# Mutating a nanobody against the HopJ type III effector protein

The target is the bacterial HopJ type III effector protein.

Target sequence: MSFTSLDDLKRALEQDPGHIDFADVIALVDAQFSFTATAFANGELQNAAGQNNGSCKLLALGQYLALDKDQTLALFGHYYRDEVLGNPDGSDHGNIRNFMRTGHAGVAFAQFPLLAKA

Starting nanobody, numbered sequentially along the chain: QVQLQESGGGLVQPGGSLRLSCAASGYTDDNYQMNWVRQAPGEGREWVSGIIVSDGSTYYADSVKGRFTIARDNVKNTLYLLMDSLKSDDTAVYYCARDDEYAIDFSDIDYWGQGTQVTVSS

Predicted starting complex, target first:
């Protein structure tokens, strides 16, 4: 499902979060924001600037839109729904798995990576 | 399809220097990040450095800052890693990797080279 605005994404999160595609959320972030790669903590996981930029963007988007933990996880699409939830004992997708444990409280950016475009 | 091939690895003494190259072919847009990732024997992969192709911004892991330089030649479509002041714990296979989908974990990157061995020993 593609999005043309942040409001479209918010509506999808309320009505049909199980069909949100990761690539469509990333495309929306890139369309609506200037991204600056930055270091961030996610629970015990430390991410260097330029490392794991997809997680950087989506965890920041979740904070920007004041999404709750489950709404923020939905942004990760099939990585969350299929690969993490379908393999709960796995060690892949560390940023998703850490966010499931500590939520927004565990996420700290060295500087906020998203700046809305005019 | 994207194809990546690393070269330039070898045996070097501590304090020495090496330049790694990664020849890239295929897909031509500029909306991606190129990365160097290394794997020491018996360990997991460690992200080393990245460059955003569209604006040339460069990033480094703390363990290599000030010693390694990432660069890209847009004409040749070649990625470089200039490694200075090499230490024994830099010994690893070095991979270049292309992130077209803005990976959430660098292990999820779709396109990898075959790797080049760097050995730093006294």
């Amino acid at each position: 499902m593609s999005f043309t605005s942040l409001d479209d994404l918010k509506r999808a999160l309320e009505q049909d979060p199980g069909h949100i595609d990761f690539a469509d959320v990333i495309a929306l972030v890139d369309a609506q924001f200037s991204f600056t790669a930055t270091a961030f903590a996610n629970g015990e996981l430390q991410n260097a600037a330029g490392q794991n930029n997809g997680s950087c963007k989506l965890l920041a988007l979740g904070q920007y839109l004041a999404l709750d933990k489950d709404q923020t996880l939905a942004l990760f699409g099939h990585y969350y729904r299929d690969e993490v939830l379908g393999n709960p004992d796995g060690s892949d997708h560390g940023n998703i798995r850490n966010f499931m444990r500590t939520g927004h409280a565990g996420v700290a950016f060295a500087q906020f990576p998203l700046l809305a475009k005019a | 399809q994207v194809q990546l091939q690393e070269s330039g690895g070898g045996l070097v003494q501590p304090g020495g220097s090496l330049r790694l190259s990664c020849a890239a072919s295929g897909y031509t847009d500029d909306n991606y990040q190129m990365n160097w990732v290394r794997q020491a024997p018996g360990e997991g992969r460690e992200w080393v450095s990245g460059i955003i192709v569209s604006d040339g911004s460069t990033y480094y892991a703390d363990s290599v800052k000030g010693r390694f330089t990432i660069a890209r030649d847009n004409v040749k479509n070649t990625l470089y890693l200039l490694m200075d002041s090499l230490k024994s714990d830099d010994t690893a296979v070095y991979y270049c990797a292309r992130d077209d989908e803005y990976a959430i974990d660098f292990s999820d990157i779709d396109y990898w080279g075959q790797g080049t061995q760097v050995t730093v020993s006294s």

Every structure and outcome here is a computed prediction, with no experiment to confirm it.

## Candidate 1: Gln33→Lys and Tyr59→Val

The variant with Gln33→Lys and Tyr59→Val has a much lower predicted affinity than the starting nanobody. Originally, Gln33 in CDR1 hydrogen-bonds to the target's Asn53 and the backbone of its Gly50, while Tyr59 in CDR2 rests against target loop residues Ala37, Ala49 and Gly50.

The variant cannot be placed reliably on the target. Valine may be too short to cover that patch, or lysine may fit the hydrogen bonds poorly. The starting nanobody remains the working design.

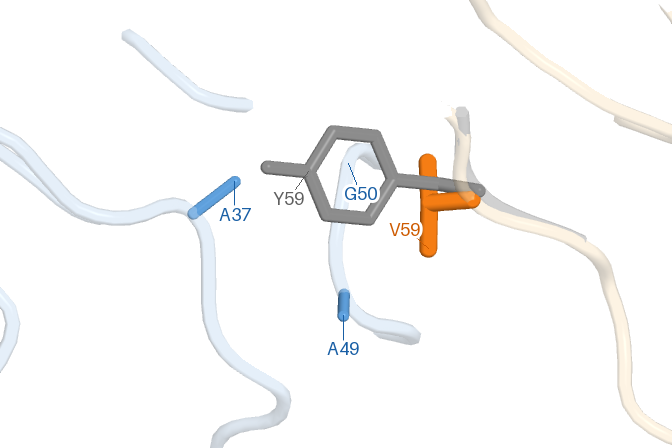
Tyr59→Val laid onto the earlier pose, with the old side chain in gray, the new one in orange and target residues Ala37, Ala49 and Gly50 in blue. Only one of the repeated predictions is pictured each time, with dashes for its possible hydrogen bonds; the text follows the consensus of the predictions, so the two can differ.

## Candidate 2: Phe106→Leu

Phe106→Leu makes the nanobody a stronger predicted binder. In CDR3, Phe106 only grazes the target's Gln51 and Asn52, and leucine keeps just a light touch on Asn52.

Such faint contacts do not explain the gain, though a smaller side chain may be easier to accommodate beside this polar loop. Leu106 joins the working design.

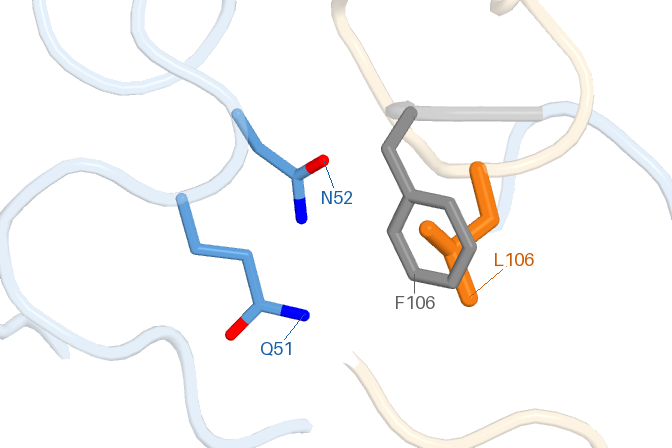
Phe106→Leu beside target residues Gln51 and Asn52.

## Candidate 3: Tyr59→Asp

Evaluated alone, Tyr59→Asp badly hurts predicted binding. The ring that lies against the target's Ala37, Ala49 and Gly50 is gone, and no dependable binding pose emerges.

Alanine and glycine offer methyl groups and backbone, a surface that suits a broad aromatic ring. Aspartate probably covers too little of it, and brings a charge that none of these residues can balance. The working design keeps Tyr59.

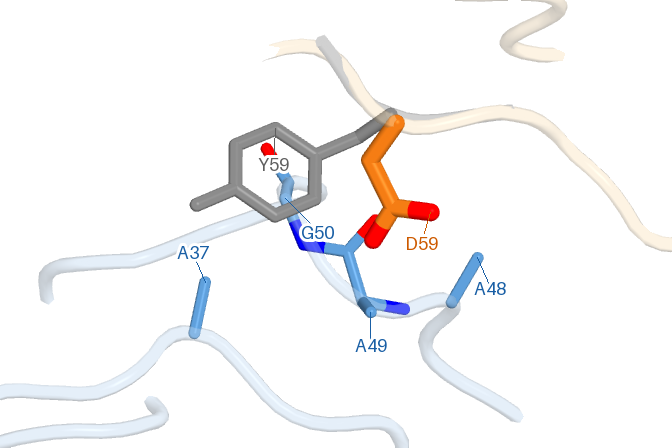
Tyr59→Asp laid onto the earlier pose, with target residues Ala37, Ala48, Ala49 and Gly50.

## Candidate 4: Asp105→Thr

Following Asp105→Thr, the modelled complex is far less stable. Asp105 in CDR3 sits against the target's His93 and hydrogen-bonds to the backbone of His93 and Gly94. Threonine still touches His93 but loses those bonds.

A carboxylate is a good acceptor for backbone NH groups, and threonine's shorter-reaching hydroxyl apparently cannot stand in for it. The hydrogen bonds seem to be what matters here, and Asp105 stays.

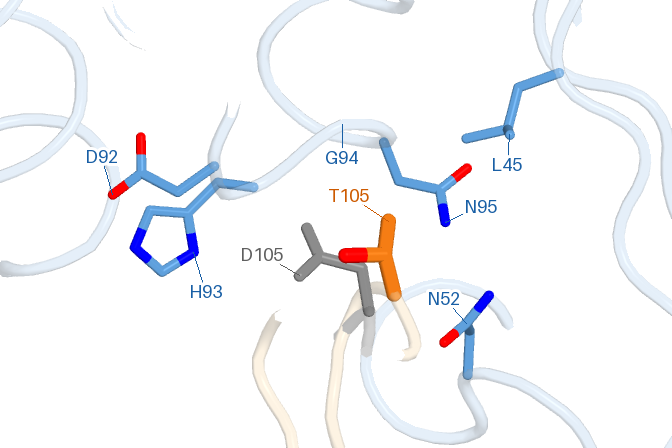
Asp105→Thr among target residues including Asp92, His93, Gly94 and Asn95.

## Candidate 5: Ala103→Leu and Asp108→Val

Introduced together, Ala103→Leu and Asp108→Val are a setback for predicted binding. The backbone of the nanobody's Ala103 hydrogen-bonds to the target backbone at Asn53 and Gly54, whereas leucine only brushes these and nearby residues. Further along CDR3, Val108 trades aspartate's hydrogen bond to target His93 for packing against target Tyr79.

The nanobody's Ile104 also loses its backbone bond to target Asn95. This suggests that the loop has shifted, perhaps to fit the larger leucine, although either mutation could be responsible. Neither is kept.

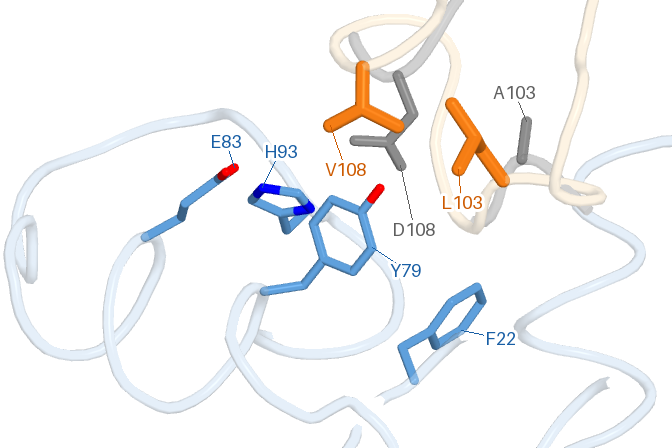
Ala103→Leu and Asp108→Val with target residues Phe22, Tyr79, Glu83 and His93.

## Candidate 6: Gln33→Thr and Tyr102→Ser

With Gln33→Thr and Tyr102→Ser, computed affinity is lower than that of the working design. Thr33 only just reaches the target's Asn53, giving up glutamine's hydrogen bonds to that residue and to Gly50. In CDR3, Tyr102 leans on the target's helical residues Phe22 and Ile26, of which serine retains only Ile26.

Both side chains get shorter, and either loss of reach could account for the drop. The working design is unchanged.

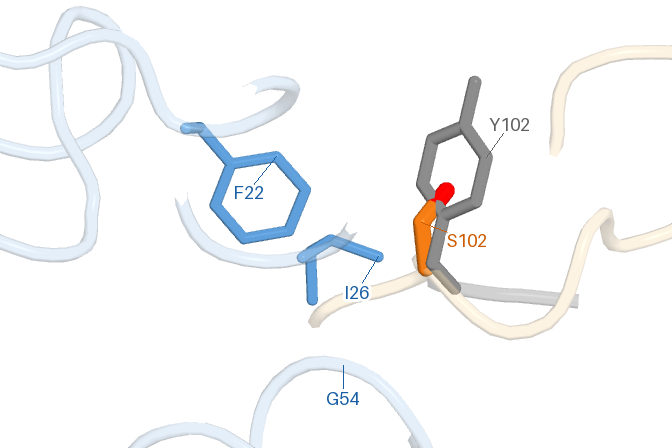
Tyr102→Ser near target residues Phe22, Ile26 and Gly54.

## Candidate 7: Leu106→Phe and Ser107→Gly

Leu106→Phe and Ser107→Gly leave the nanobody a much weaker binder in the prediction. Ser107 normally nestles against the target's Asp92 and hydrogen-bonds to the backbone of its His93. In the variant, neither mutated position keeps a consistent contact, and the nanobody's Asp108 loses its bond to His93 as well.

Restoring phenylalanine undoes an earlier gain, while glycine removes a hydroxyl and may loosen the loop. Both plausibly contribute, and both are discarded.

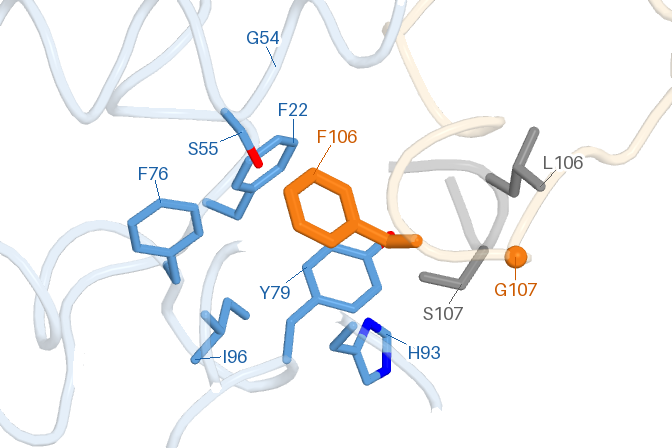
Leu106→Phe and Ser107→Gly, with the old binder laid onto the new pose near target residues including Phe22, Tyr79 and His93.

## Candidate 8: Tyr59→Trp and Asp105→Gly

When binding is computed for Tyr59→Trp with Asp105→Gly, the pair hurts it severely. The variant has no trustworthy pose, so only the old contacts offer clues.

Glycine removes the carboxylate that likely holds the target backbone at His93 and Gly94, a loss already costly with threonine. Tryptophan might be too bulky for the target's Ala37, Ala49 and Gly50 patch, but this pairing cannot tell us. Neither mutation goes forward.

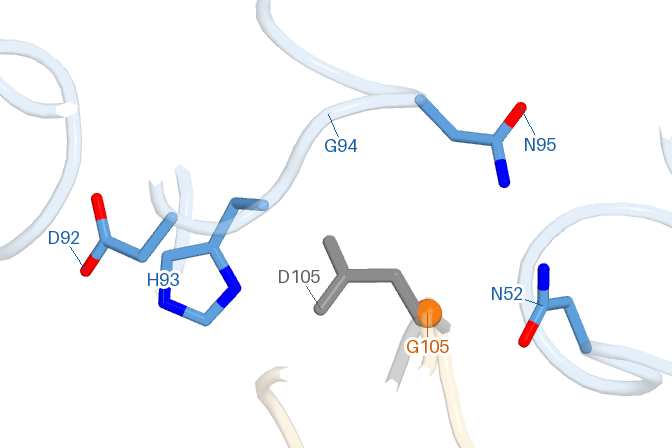
Asp105→Gly with target residues Asn52, Asp92, His93, Gly94 and Asn95.

## Candidate 9: Asp55→Ser and Leu106→Phe

After Asp55→Ser and Leu106→Phe, the complex is predicted to be less stable. Nanobody position 55, in CDR2, has no persistent contact with either side chain. Position 106 swaps a glancing contact with the target's Asn52 for one with its Gln51.

The contacts explain little, but the result agrees with candidate 2, where leucine alone outperforms phenylalanine. The working design retains Asp55 and Leu106.

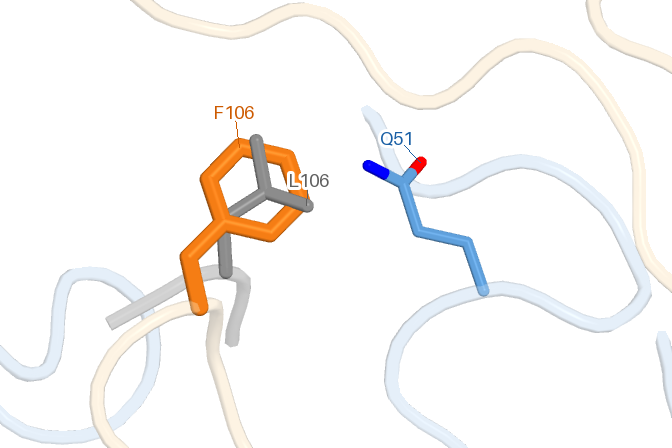
Leu106→Phe next to target residue Gln51.

## Candidate 10: Ser54→Arg and Tyr102→Asn

In this nanobody, Ser54→Arg and Tyr102→Asn together improve predicted binding. Asn102 gives up tyrosine's contact with the target's Phe22, stays against Ile26 and gains a hydrogen bond to Lys57. Nanobody position 54 makes no lasting contact before or after, and Gln33 loses its bond to target Asn53.

An amide oxygen is a natural partner for lysine, so the new bond is a plausible source of the gain, though an indirect effect of arginine is possible. Both mutations enter the working design.

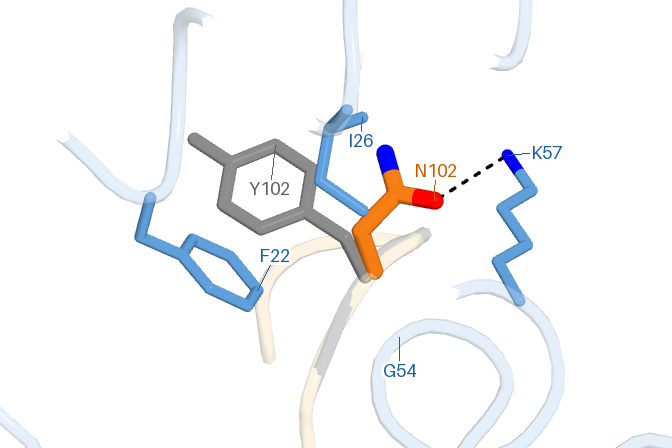
Tyr102→Asn with target residues Phe22, Ile26, Gly54 and Lys57.

## Candidate 11: Tyr59→Leu and Asn102→Gln

The expected affinity of the Tyr59→Leu and Asn102→Gln variant is far below that of the working design. Its position on the target is too uncertain to assign contacts.

Leucine is hydrophobic but lacks the flat face that tyrosine offers the target's Ala37, Ala49 and Gly50. Glutamine keeps the amide, yet its extra carbon could misalign the bond to target Lys57. Either might be at fault, and both are dropped.

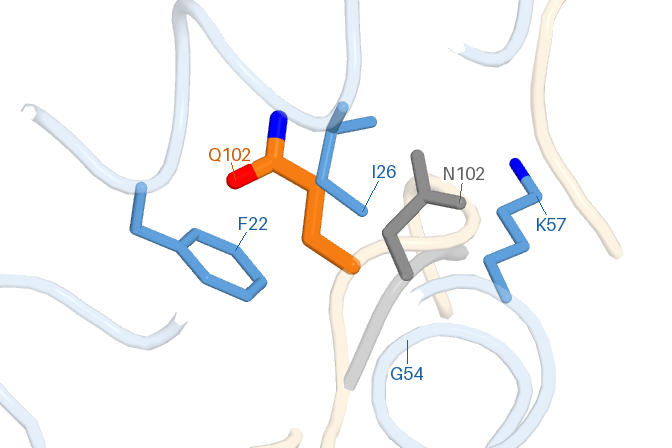
Asn102→Gln beside target residues Phe22, Ile26, Gly54 and Lys57.

## Candidate 12: Ile52→Leu and Asp99→Asn

Ile52→Leu and Asp99→Asn yield a stronger predicted binder. Ile52 in CDR2 skims the target's Asn53, while leucine has no regular contact. Position 99 in CDR3 has none in either form, and the nanobody's framework residue Trp47 stops packing against target Gly50.

The contacts do not account for this improvement, which may arise from how the nanobody supports its own loops. Both mutations are carried forward.

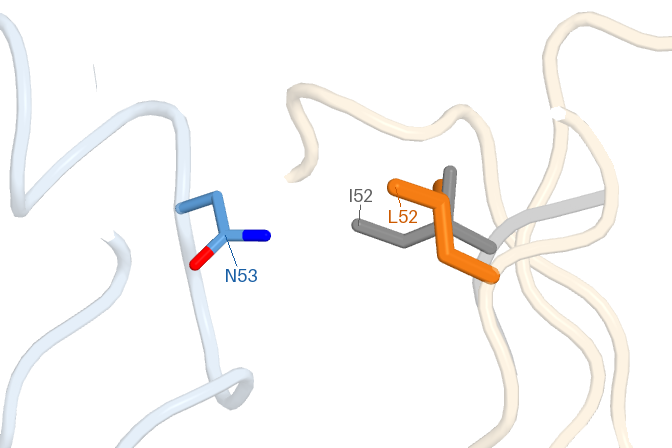
Ile52→Leu near target residue Asn53.

## Candidate 13: Asn102→Pro and Asp108→Arg

Assessed as a pair, Asn102→Pro and Asp108→Arg sharply reduce predicted binding. In the working design, Asn102 engages the target's Ile26 and Lys57, while Asp108 now only brushes its Tyr79 and His93. The variant finds no convincing pose.

Proline cannot reproduce the side-chain bond to lysine and restricts the CDR3 backbone, while arginine adds bulk and reverses a charge. Their effects cannot be separated, and neither is adopted.

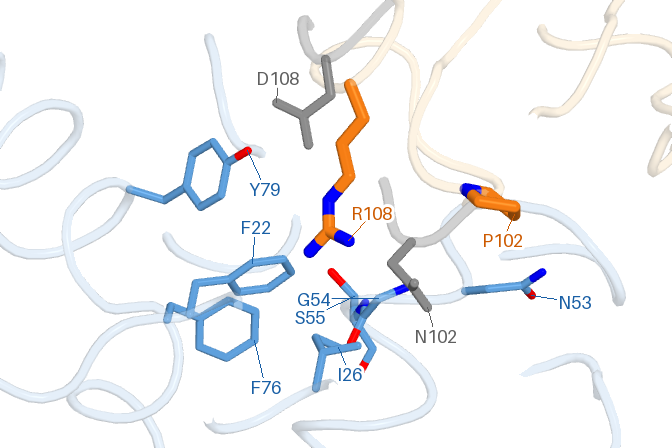
Asn102→Pro and Asp108→Arg laid onto the earlier pose, with target residues including Phe22, Ile26 and Tyr79.

## Candidate 14: Asn102→Tyr and Ser107→Tyr

Following Asn102→Tyr and Ser107→Tyr, the computed complex is much less stable. The mutations replace residues that hydrogen-bond to the target's Lys57 and His93 backbone, and the resulting pose is unreliable.

Earlier designs dock with Tyr102, so suspicion falls more on Tyr107, whose ring may not fit where serine meets target Asp92. That remains an inference, and the working design keeps Asn102 and Ser107.

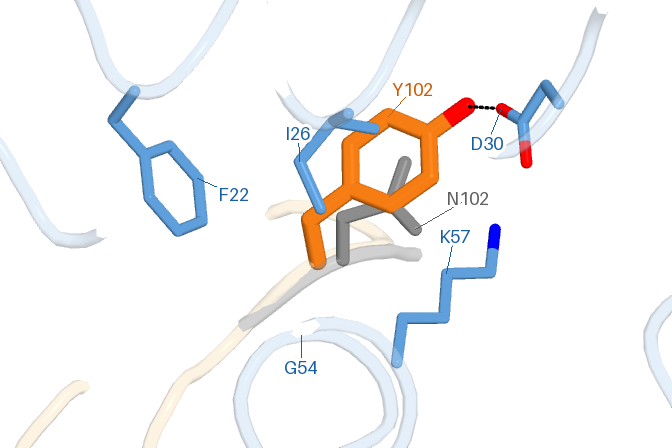
Asn102→Tyr with target residues Phe22, Ile26, Asp30, Gly54 and Lys57.

## Candidate 15: Ile104→Leu and Asp108→Gln

Introduced into CDR3, Ile104→Leu and Asp108→Gln are an improvement for modelled binding. Ile104 occupies a largely hydrophobic pocket formed by the target's Phe22, Gly54, Ser55, Phe76, Tyr79 and Ile96. Leucine keeps all but Ile96, and its backbone still bonds to target Ser55 and Asn95.

Where Asp108 hardly reaches the target's Tyr79 and His93, Gln108 packs against both and hydrogen-bonds to Tyr79. The longer, neutral side chain appears to suit this aromatic pair, though leucine's shape may also help. Both join the working design.

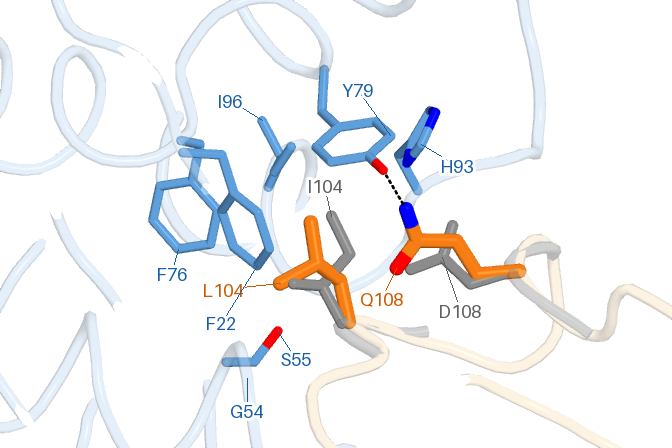
Ile104→Leu and Asp108→Gln among target residues including Phe22, Phe76, Tyr79, His93 and Ile96.

## Candidate 16: Tyr59→Ser and Asn102→Val

Compared with the working design, the Tyr59→Ser and Asn102→Val variant has far lower predicted affinity. No clear binding arrangement is found.

Serine probably leaves much of the target's Ala37, Ala49 and Gly50 patch uncovered. Valine could suit target Ile26, but its side chain cannot hydrogen-bond to Lys57. Both mutations are set aside.

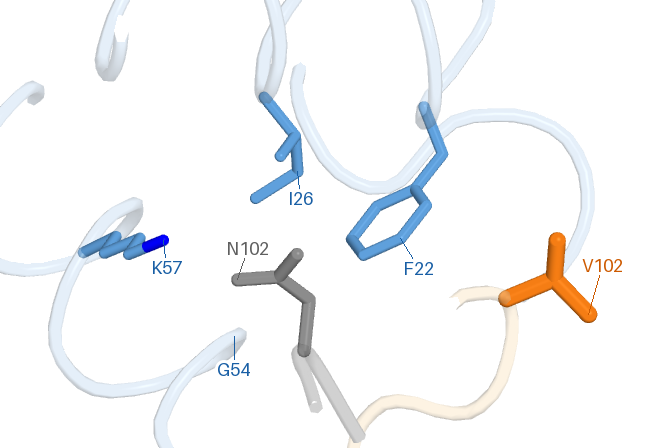
Asn102→Val laid onto the earlier pose, with target residues Phe22, Ile26, Gly54 and Lys57.

## Candidate 17: Leu104→Val

Leu104→Val leaves the nanobody a weaker predicted binder. Valine preserves the backbone bonds to the target's Ser55 and Asn95 and still meets Phe22, Gly54, Ser55 and Phe76, but it no longer packs against Tyr79.

Leucine and isoleucine both reach that ring, so valine, one carbon smaller, probably underfills the pocket. Leu104 stays.

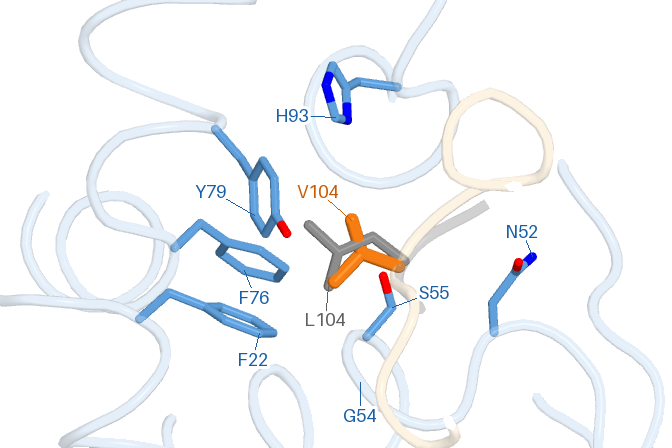
Leu104→Val among target residues including Phe22, Gly54, Ser55, Phe76 and Tyr79.

## What this target wants from a binder

The best design overall is candidate 15, predicted to bind far better than the starting nanobody. It carries Ile52→Leu, Ser54→Arg, Asp99→Asn, Tyr102→Asn, Ile104→Leu, Phe106→Leu and Asp108→Gln.

Final sequence: QVQLQESGGGLVQPGGSLRLSCAASGYTDDNYQMNWVRQAPGEGREWVSGILVRDGSTYYADSVKGRFTIARDNVKNTLYLLMDSLKSDDTAVYYCARNDENALDLSQIDYWGQGTQVTVSS

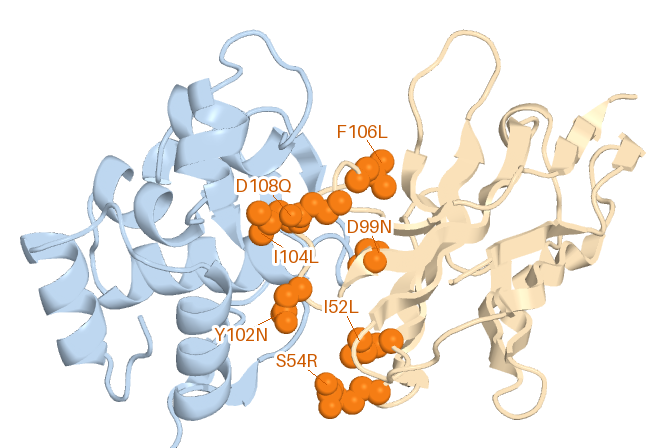
The whole final complex, with the target in pale blue, the binder in pale orange and the side chains that differ from the start as orange spheres.

The predictions favor an interface built mainly on CDR3. A leucine-sized hydrophobic residue at 104 fills the pocket lined by the target's Phe22, Phe76 and Tyr79, while the small Ala103 pairs backbone to backbone with target Asn53 and Gly54. At 106, leucine is preferred to phenylalanine despite making little contact.

Around this core, they favor polar side chains with suitable reach: Asp105 and Ser107 for the backbone around target His93, Asn102 for target Lys57, and Gln108 for target Tyr79. Of these, only Asp105 is tested alone.

Outside CDR3, they favor Tyr59 across the target's alanine and glycine patch, supported by the nanobody's Gln33 bonding to target Gly50 and Trp47 lying against target Ala48 and Gln51.

The clearest changes to avoid are swapping Tyr59 for aspartate, removing the Asp105 carboxylate and shrinking residue 104. Paired mutations also argue, less directly, against other replacements for Tyr59, added bulk at 103, and giving up Gln33 or Ser107.